Side-chain edits in a minibinder against a bacterial Ryr domain protein

The target was a bacterial ryanodine receptor Ryr domain-containing protein.

Target sequence: MPKPIETANIQLPDELLELTEKLAENSHDHWAKLRMEQGWTWGEERNDSKKTHPDLVPYQDLPESEKDYDRRTAMETLKAILALRYTINKKSINLPSQA

Starting binder sequence: YEVWSIPAEDGSPRDAHNLAKAFVEQAVALAEEATSPDELEAVWQGAQGQLRILIFIAESVAPPEDIAAAEAILERLERGEDSLEEILEDIRAQ

Here is the predicted structure of the unmutated complex.
């Protein structure tokens, strides 16, 4: 039986914290797109029979509490990657100059 | 321009696939502990979210074959037609 990934002692570098907002927005937008493709629409309350959900809005329009959930989820995923002994590096790629 | 990469400690052409496998393994374990339909749905959505983040980070630097393998896993999770255990079994056979 695999153990849960332990992240309590993982510290994220500051530059990965900058990435967290982009990851939260991307994750939300993909979730929303999938829901809409499955026939879901916006509604004040979640209703599985009617396929309505209040979070089917652009990321920018989410309540801060919902954005914070998405941010925390992104942070925990990045921590899990580091805990599994991978690295996450910002990489500069120079395009060749035209001769 | 700047991109993000996820090299393993030793480097591997299958880093994204291997991380996707680890996330599905975690999902199986969490599903065994779920006590309600809401908890089980959270397990499924969590695994999907983790794979979306992984693919977003890795897709510009990982080998195309590695990304495609991770994307195939995400697609199966999104369809929800297979059990988590079936998905994991197939991943381990690769």

All structures and changes in binding described here were predicted by computation, and none was measured.

The first variant changed Gln45 to Met in the binder's second helix, and predicted binding stayed about the same. Glutamine had only grazed the target's Trp31 and Arg35, and methionine just reached Trp31. A more hydrophobic side chain probably had little to offer with so little surface to cover. The starting sequence remained the working design.

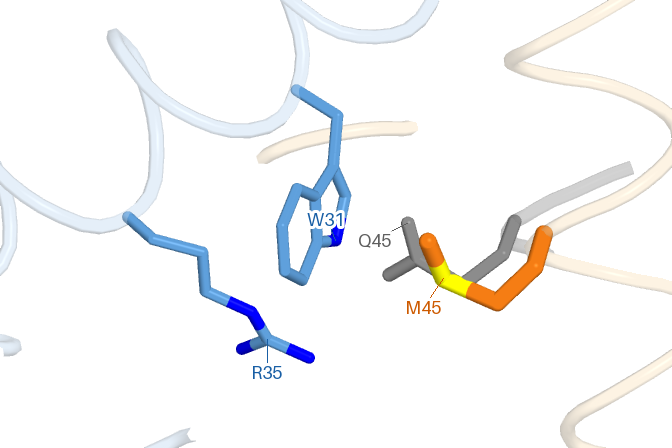
Gln45 to Met, with the old side chain in gray, the new one in orange, and target residues Trp31 and Arg35 in blue. Dashes in these pictures mark polar contacts in a single prediction; a bond that most other predictions lack is treated as absent in the text.

Changing Phe56 to Tyr, farther along the same helix, also left predicted affinity essentially unchanged. Both rings lay against the target's Leu23 and Asn26. Tyrosine preserved the six-membered aromatic ring, but its hydroxyl found no hydrogen-bond partner on the target. Phe56 was retained.

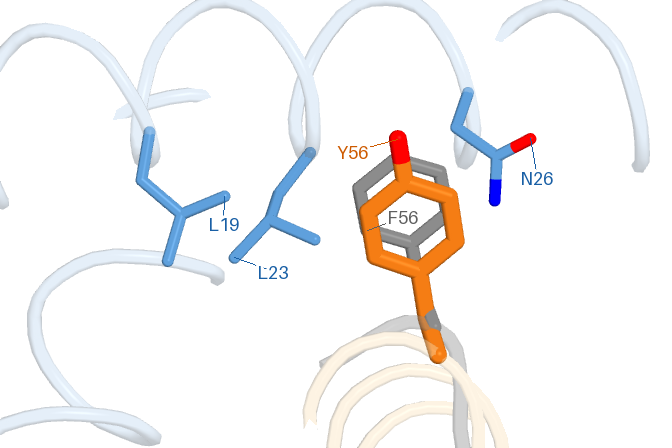
Phe56 to Tyr, shown with target residues Leu19, Leu23 and Asn26.

The variant with Ile53 to Asn, also in the second helix, was predicted to bind better. Isoleucine had rested against Leu23, Ala74 and Thr77 on the target's helices. Asparagine kept those neighbors and added a hydrogen bond to Thr77, which may have repaid the cost of putting a polar group in largely nonpolar surroundings.

Nearby, binder Arg52 gained contact with target Ser27 and Trp31, and binder Phe56 with target Lys22. Binder Glu41 lost its salt bridge to target Arg35, and binder Gln50 its contact with Thr77. This variant became the working design.

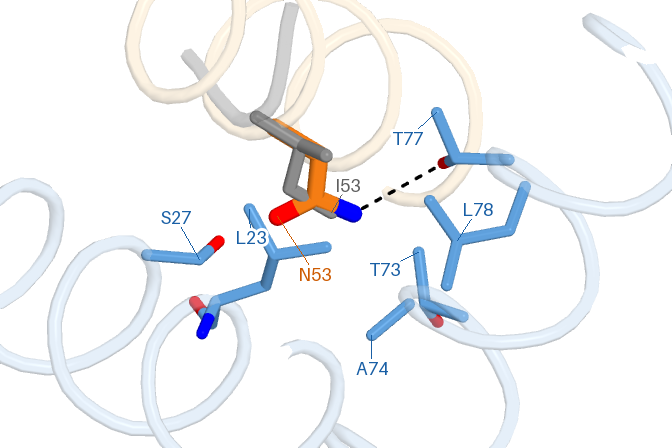
Ile53 to Asn among target residues Leu23, Ser27, Thr73, Ala74, Thr77 and Leu78.

In the loop after the binder's first strand, Pro7 to Tyr made no appreciable difference to the prediction. Proline had touched the target's Thr87, whereas tyrosine leaned on Asn89. Both formed a main-chain hydrogen bond with Thr87, so the edit seemed to trade one contact for a comparable one. It was not carried forward.

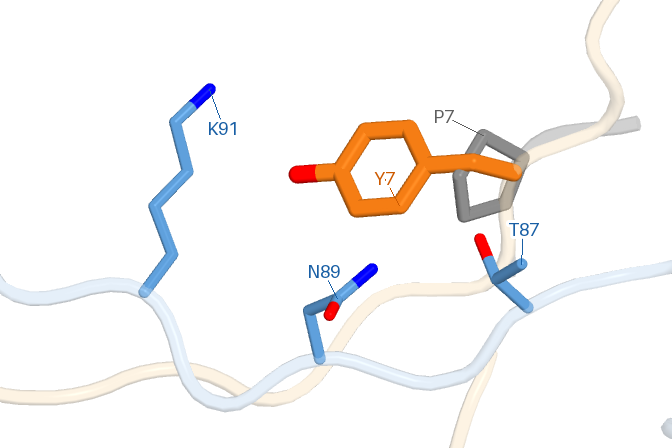
Pro7 to Tyr beside target residues Thr87, Asn89 and Lys91.

Asn18 to Phe, in the binder's first helix, came out level with the working design in the prediction. The new ring settled against target Tyr86, which asparagine had scarcely reached. Binder Glu9 also met Tyr86 and formed a backbone hydrogen bond with target Arg85, but binder Ile6 and Asp15 lost contact with that tyrosine. Contacts appeared to have been redistributed without net benefit, and Asn18 stayed.

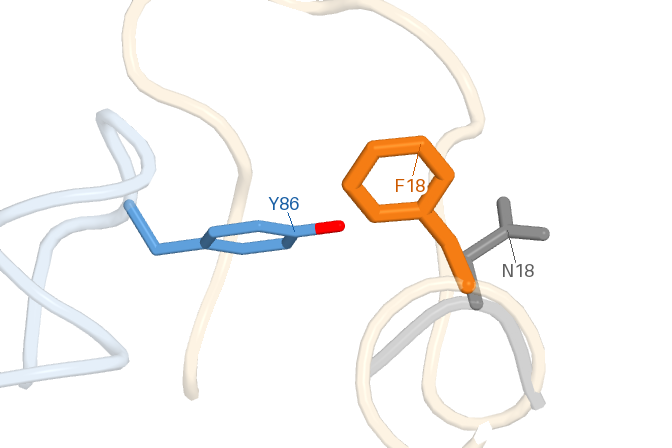
Asn18 to Phe next to the target's Tyr86.

Back in the second helix, Phe56 to His was predicted to impair binding severely. In the working design, phenylalanine covered the target's Lys22, Leu23 and Asn26. Histidine no longer reached Lys22, and binder Arg52 lost its contacts with target Ser27 and Trp31. Since tyrosine had been tolerated earlier, this patch seemed to favor a larger, more hydrophobic ring than histidine's. The edit was dropped.

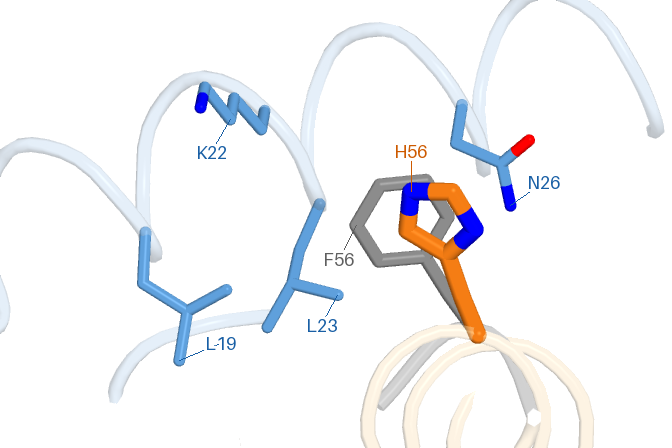
Phe56 to His with target residues Leu19, Lys22, Leu23 and Asn26.

Predicted affinity held steady with Arg52 to Leu, one helical turn away. Arginine had lain along the target's Ser27, His30 and Trp31 and formed a hydrogen bond to His30. Leucine still touched Ser27 and His30 but gave up Trp31 and that bond. Elsewhere, binder Asn53 gained a hydrogen bond to Ser27, while binder Glu41 lost its salt bridge with target Arg46. A positive charge at position 52 thus looked dispensable, though the working design kept arginine.

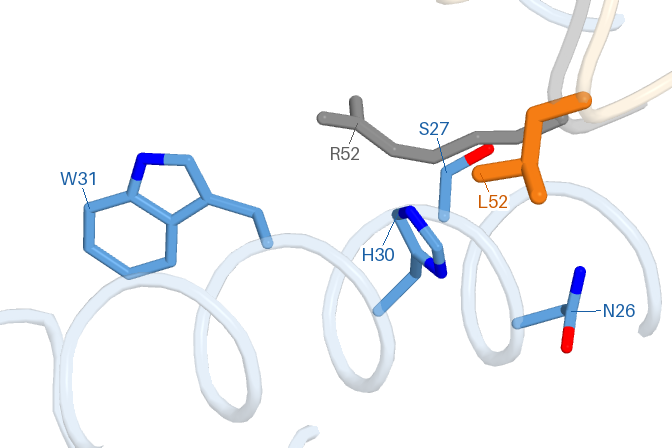
Arg52 to Leu facing target residues Asn26, Ser27, His30 and Trp31.

With Gly46 to Phe, in the binder's second helix, predicted affinity increased greatly. Glycine, having no side chain, had made only glancing contact with the target's Tyr69 and Thr73. The phenyl ring reached across to Thr73 and Glu76, probably filling vacant space and covering the nonpolar parts of those side chains. Replacing a flexible glycine may also have steadied the helix.

Binder Gln50 regained contact with target Thr77, and binder Arg52 lost its hydrogen bond to target His30. Phe46 joined Asn53 in the working design.

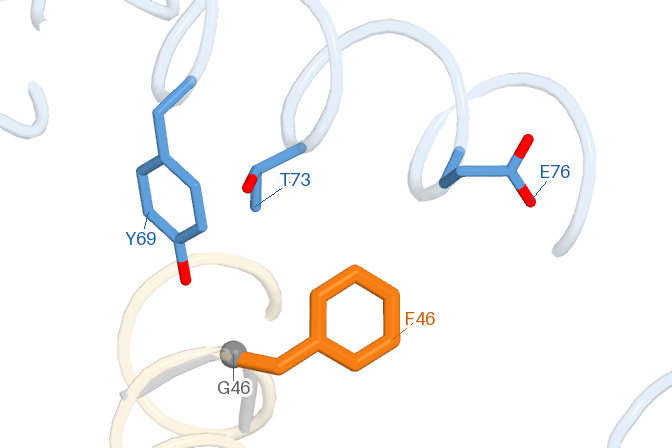
Gly46 to Phe opposite target residues Tyr69, Thr73 and Glu76.

The variant with Glu78 to Met, in the binder's third helix, was predicted to bind worse. Both side chains touched the target's Leu34, but only glutamate formed a hydrogen bond with His30. Methionine's sulfur is a poor substitute for a carboxylate as an acceptor, so the missing bond was a likely cause. Binder Ala29 also lost contact with target Pro2. Glu78 was kept.

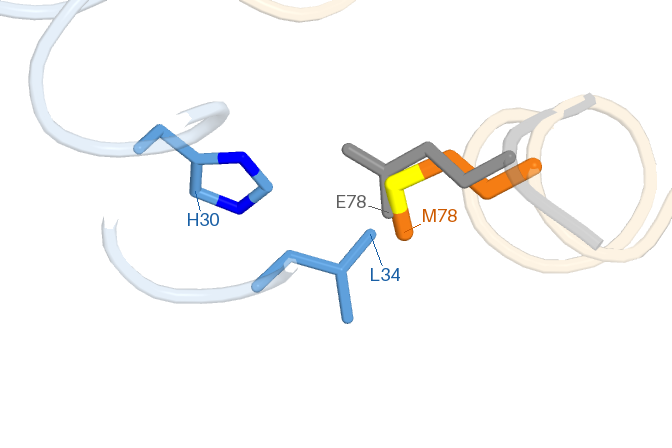
Glu78 to Met near target residues His30 and Leu34.

Phe46 to Trp, in the second helix, came out far behind in the prediction. Whereas phenylalanine had sat against the target's Thr73 and Glu76, tryptophan only brushed Glu76. More distant contacts shifted too: binder Ile6 exchanged target Ile81 and Tyr86 for Ile88, and binder Phe23 parted from target Ile5. Taken with the glycine result, this suggested a space that suited a single ring but could not seat the bulkier indole. Phenylalanine remained.

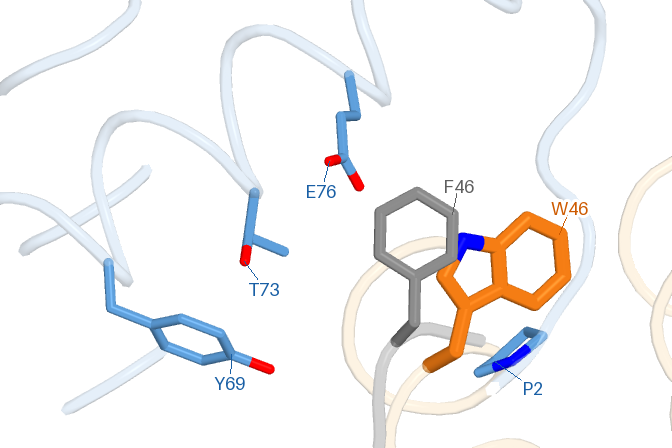
Phe46 to Trp with target residues Pro2, Tyr69, Thr73 and Glu76.

A turn farther along, Gln50 to Phe decreased predicted affinity. Glutamine had touched the target's Thr77, and phenylalanine touched both Thr77 and Glu76. However, binder Phe23 lost target Ala80, and binder Ile6 again left target Ile81 and Tyr86 for Ile88. The rigid ring may have won its local contact at the expense of the wider fit, and the edit was set aside.

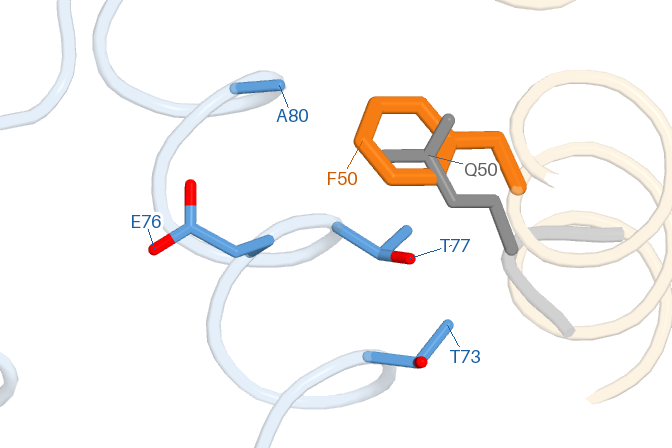
Gln50 to Phe alongside target residues Thr73, Glu76, Thr77 and Ala80.

Arg52 to Tyr, in the same helix, was predicted to impair binding. Tyrosine kept contact with the target's Ser27 and His30 and lost Trp31, but leucine had done the same without penalty. One difference was that binder Glu78 now lost its hydrogen bond to His30. The ring may have disturbed that pairing, a reading consistent with the result of Glu78 to Met. Arg52 stayed in place.

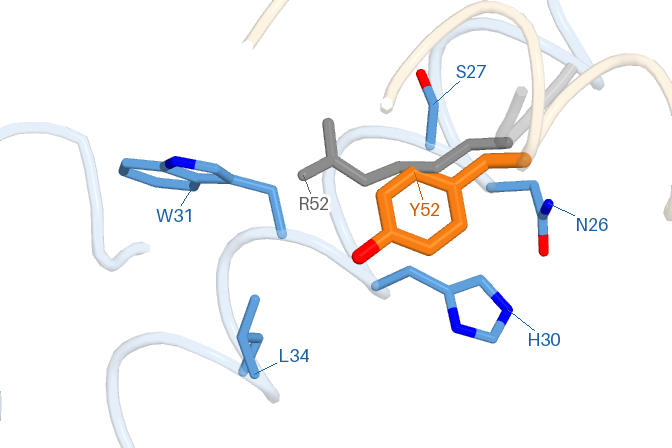
Arg52 to Tyr with target residues Asn26, Ser27, His30, Trp31 and Leu34.

At the neighboring position, Asn53 to Asp was predicted to bind about as well as the working design. Aspartate preserved the contacts with target Leu23 and Thr77, including the hydrogen bond to Thr77, and also touched Ala74. The two residues are similar in shape and can both accept a hydrogen bond, which isoleucine cannot. That ability seemed to matter more than charge, and Asn53 was retained.

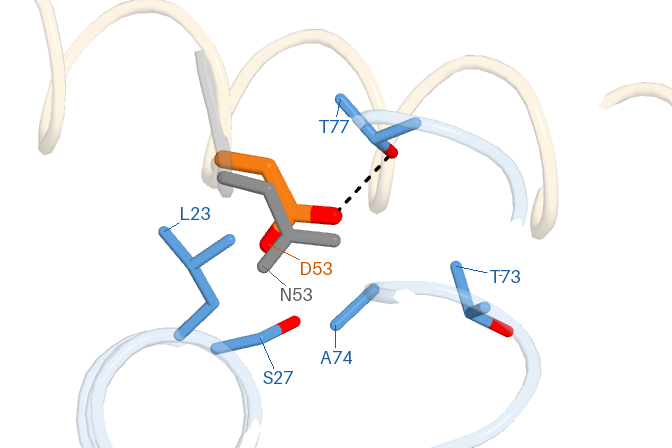
Asn53 to Asp among target residues Leu23, Ser27, Thr73, Ala74 and Thr77.

At the binder's amino terminus, Tyr1 to Glu had little effect on predicted binding. Tyrosine had lain against the target's Ile93 and Leu95. Glutamate kept only the Leu95 contact, along with the main-chain hydrogen bond to Ile93. As at position 7, the backbone appeared to count for more than the side chain. The edit was not adopted.

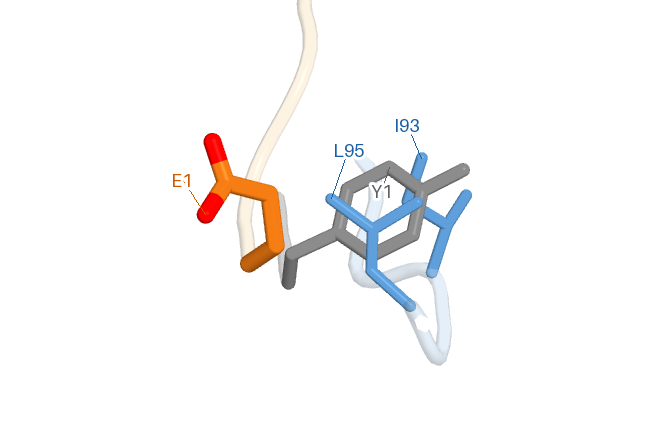
Tyr1 to Glu beside target residues Ile93 and Leu95.

Glu25 to Leu, in the binder's first helix, came out neither ahead nor behind in the prediction. Leucine made fuller contact with the target's Pro2, which glutamate had only skimmed, while binder Ile6 lost contact with target Tyr86. The changes may have offset each other, or a contact so near the end of the target's chain may have been worth little. Glu25 remained.

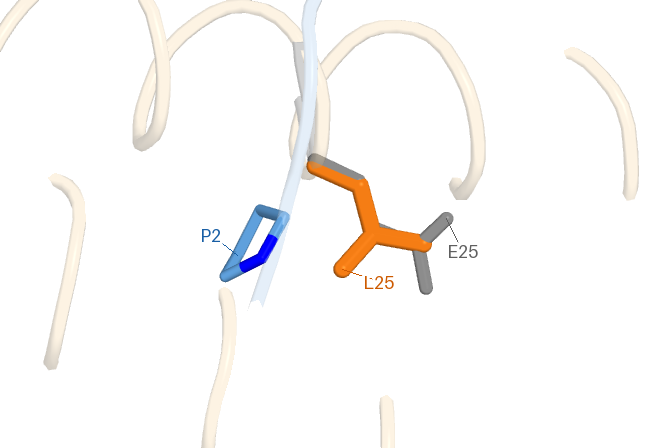
Glu25 to Leu near the target's Pro2.

Earlier in that helix, Asp15 to Val was predicted to improve binding. Both residues touched Tyr86, in a target loop, so the difference may have lain in the quality of the contact. Valine offers an aromatic ring a nonpolar surface, whereas aspartate's charge is costly to shield from water. Binder Ser5 also gained a hydrogen bond to the backbone of target Asn89, and binder Phe56 reached target Leu19, either of which could have contributed. The edit entered the working design.

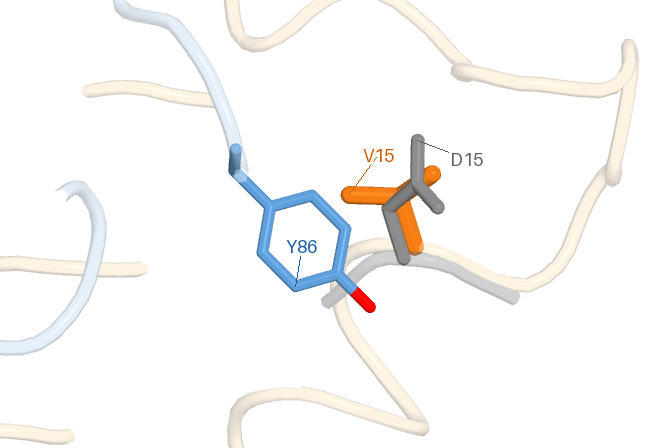
Asp15 to Val next to the target's Tyr86.

The best design overall combined Asp15 to Val, Gly46 to Phe and Ile53 to Asn. It was predicted to bind far better than the starting design, and its interface was modelled with confidence.

Final binder sequence: YEVWSIPAEDGSPRVAHNLAKAFVEQAVALAEEATSPDELEAVWQFAQGQLRNLIFIAESVAPPEDIAAAEAILERLERGEDSLEEILEDIRAQ

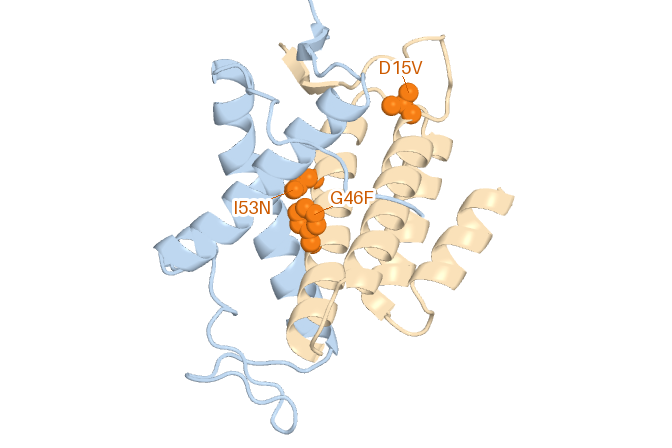
The whole final complex, with the target in pale blue, the binder in pale orange, and the side chains that differ from the start as orange spheres.

Against this target's helices, the predictions favored a mix of well-fitted rings and specific hydrogen bonds. They preferred phenylalanine at binder position 46, over target Thr73 and Glu76, and a small acceptor, asparagine or aspartate, at position 53 to pair with target Thr77. Position 56 did best with phenylalanine or tyrosine against target Leu23 and Asn26, and position 78 with a glutamate bonded to target His30. Beside the target's Tyr86, nonpolar valine was favored over aspartate at position 15.

The modelled interface also rested on backbone pairing between the binder's first strand and target Asn89 and Lys91, and on hydrophobic contacts from binder Trp4, Ile6, Leu19, Phe23 and Ile57, though those positions were not varied. The predictions argued against histidine at 56, glycine or tryptophan at 46, phenylalanine at 50, and methionine at 78 or tyrosine at 52, both of which cost the bond between position 78 and target His30. They gave no clear reward for the more hydrophobic side chains tried at binder positions 18, 25 and 45, where the original residues had hardly met the target.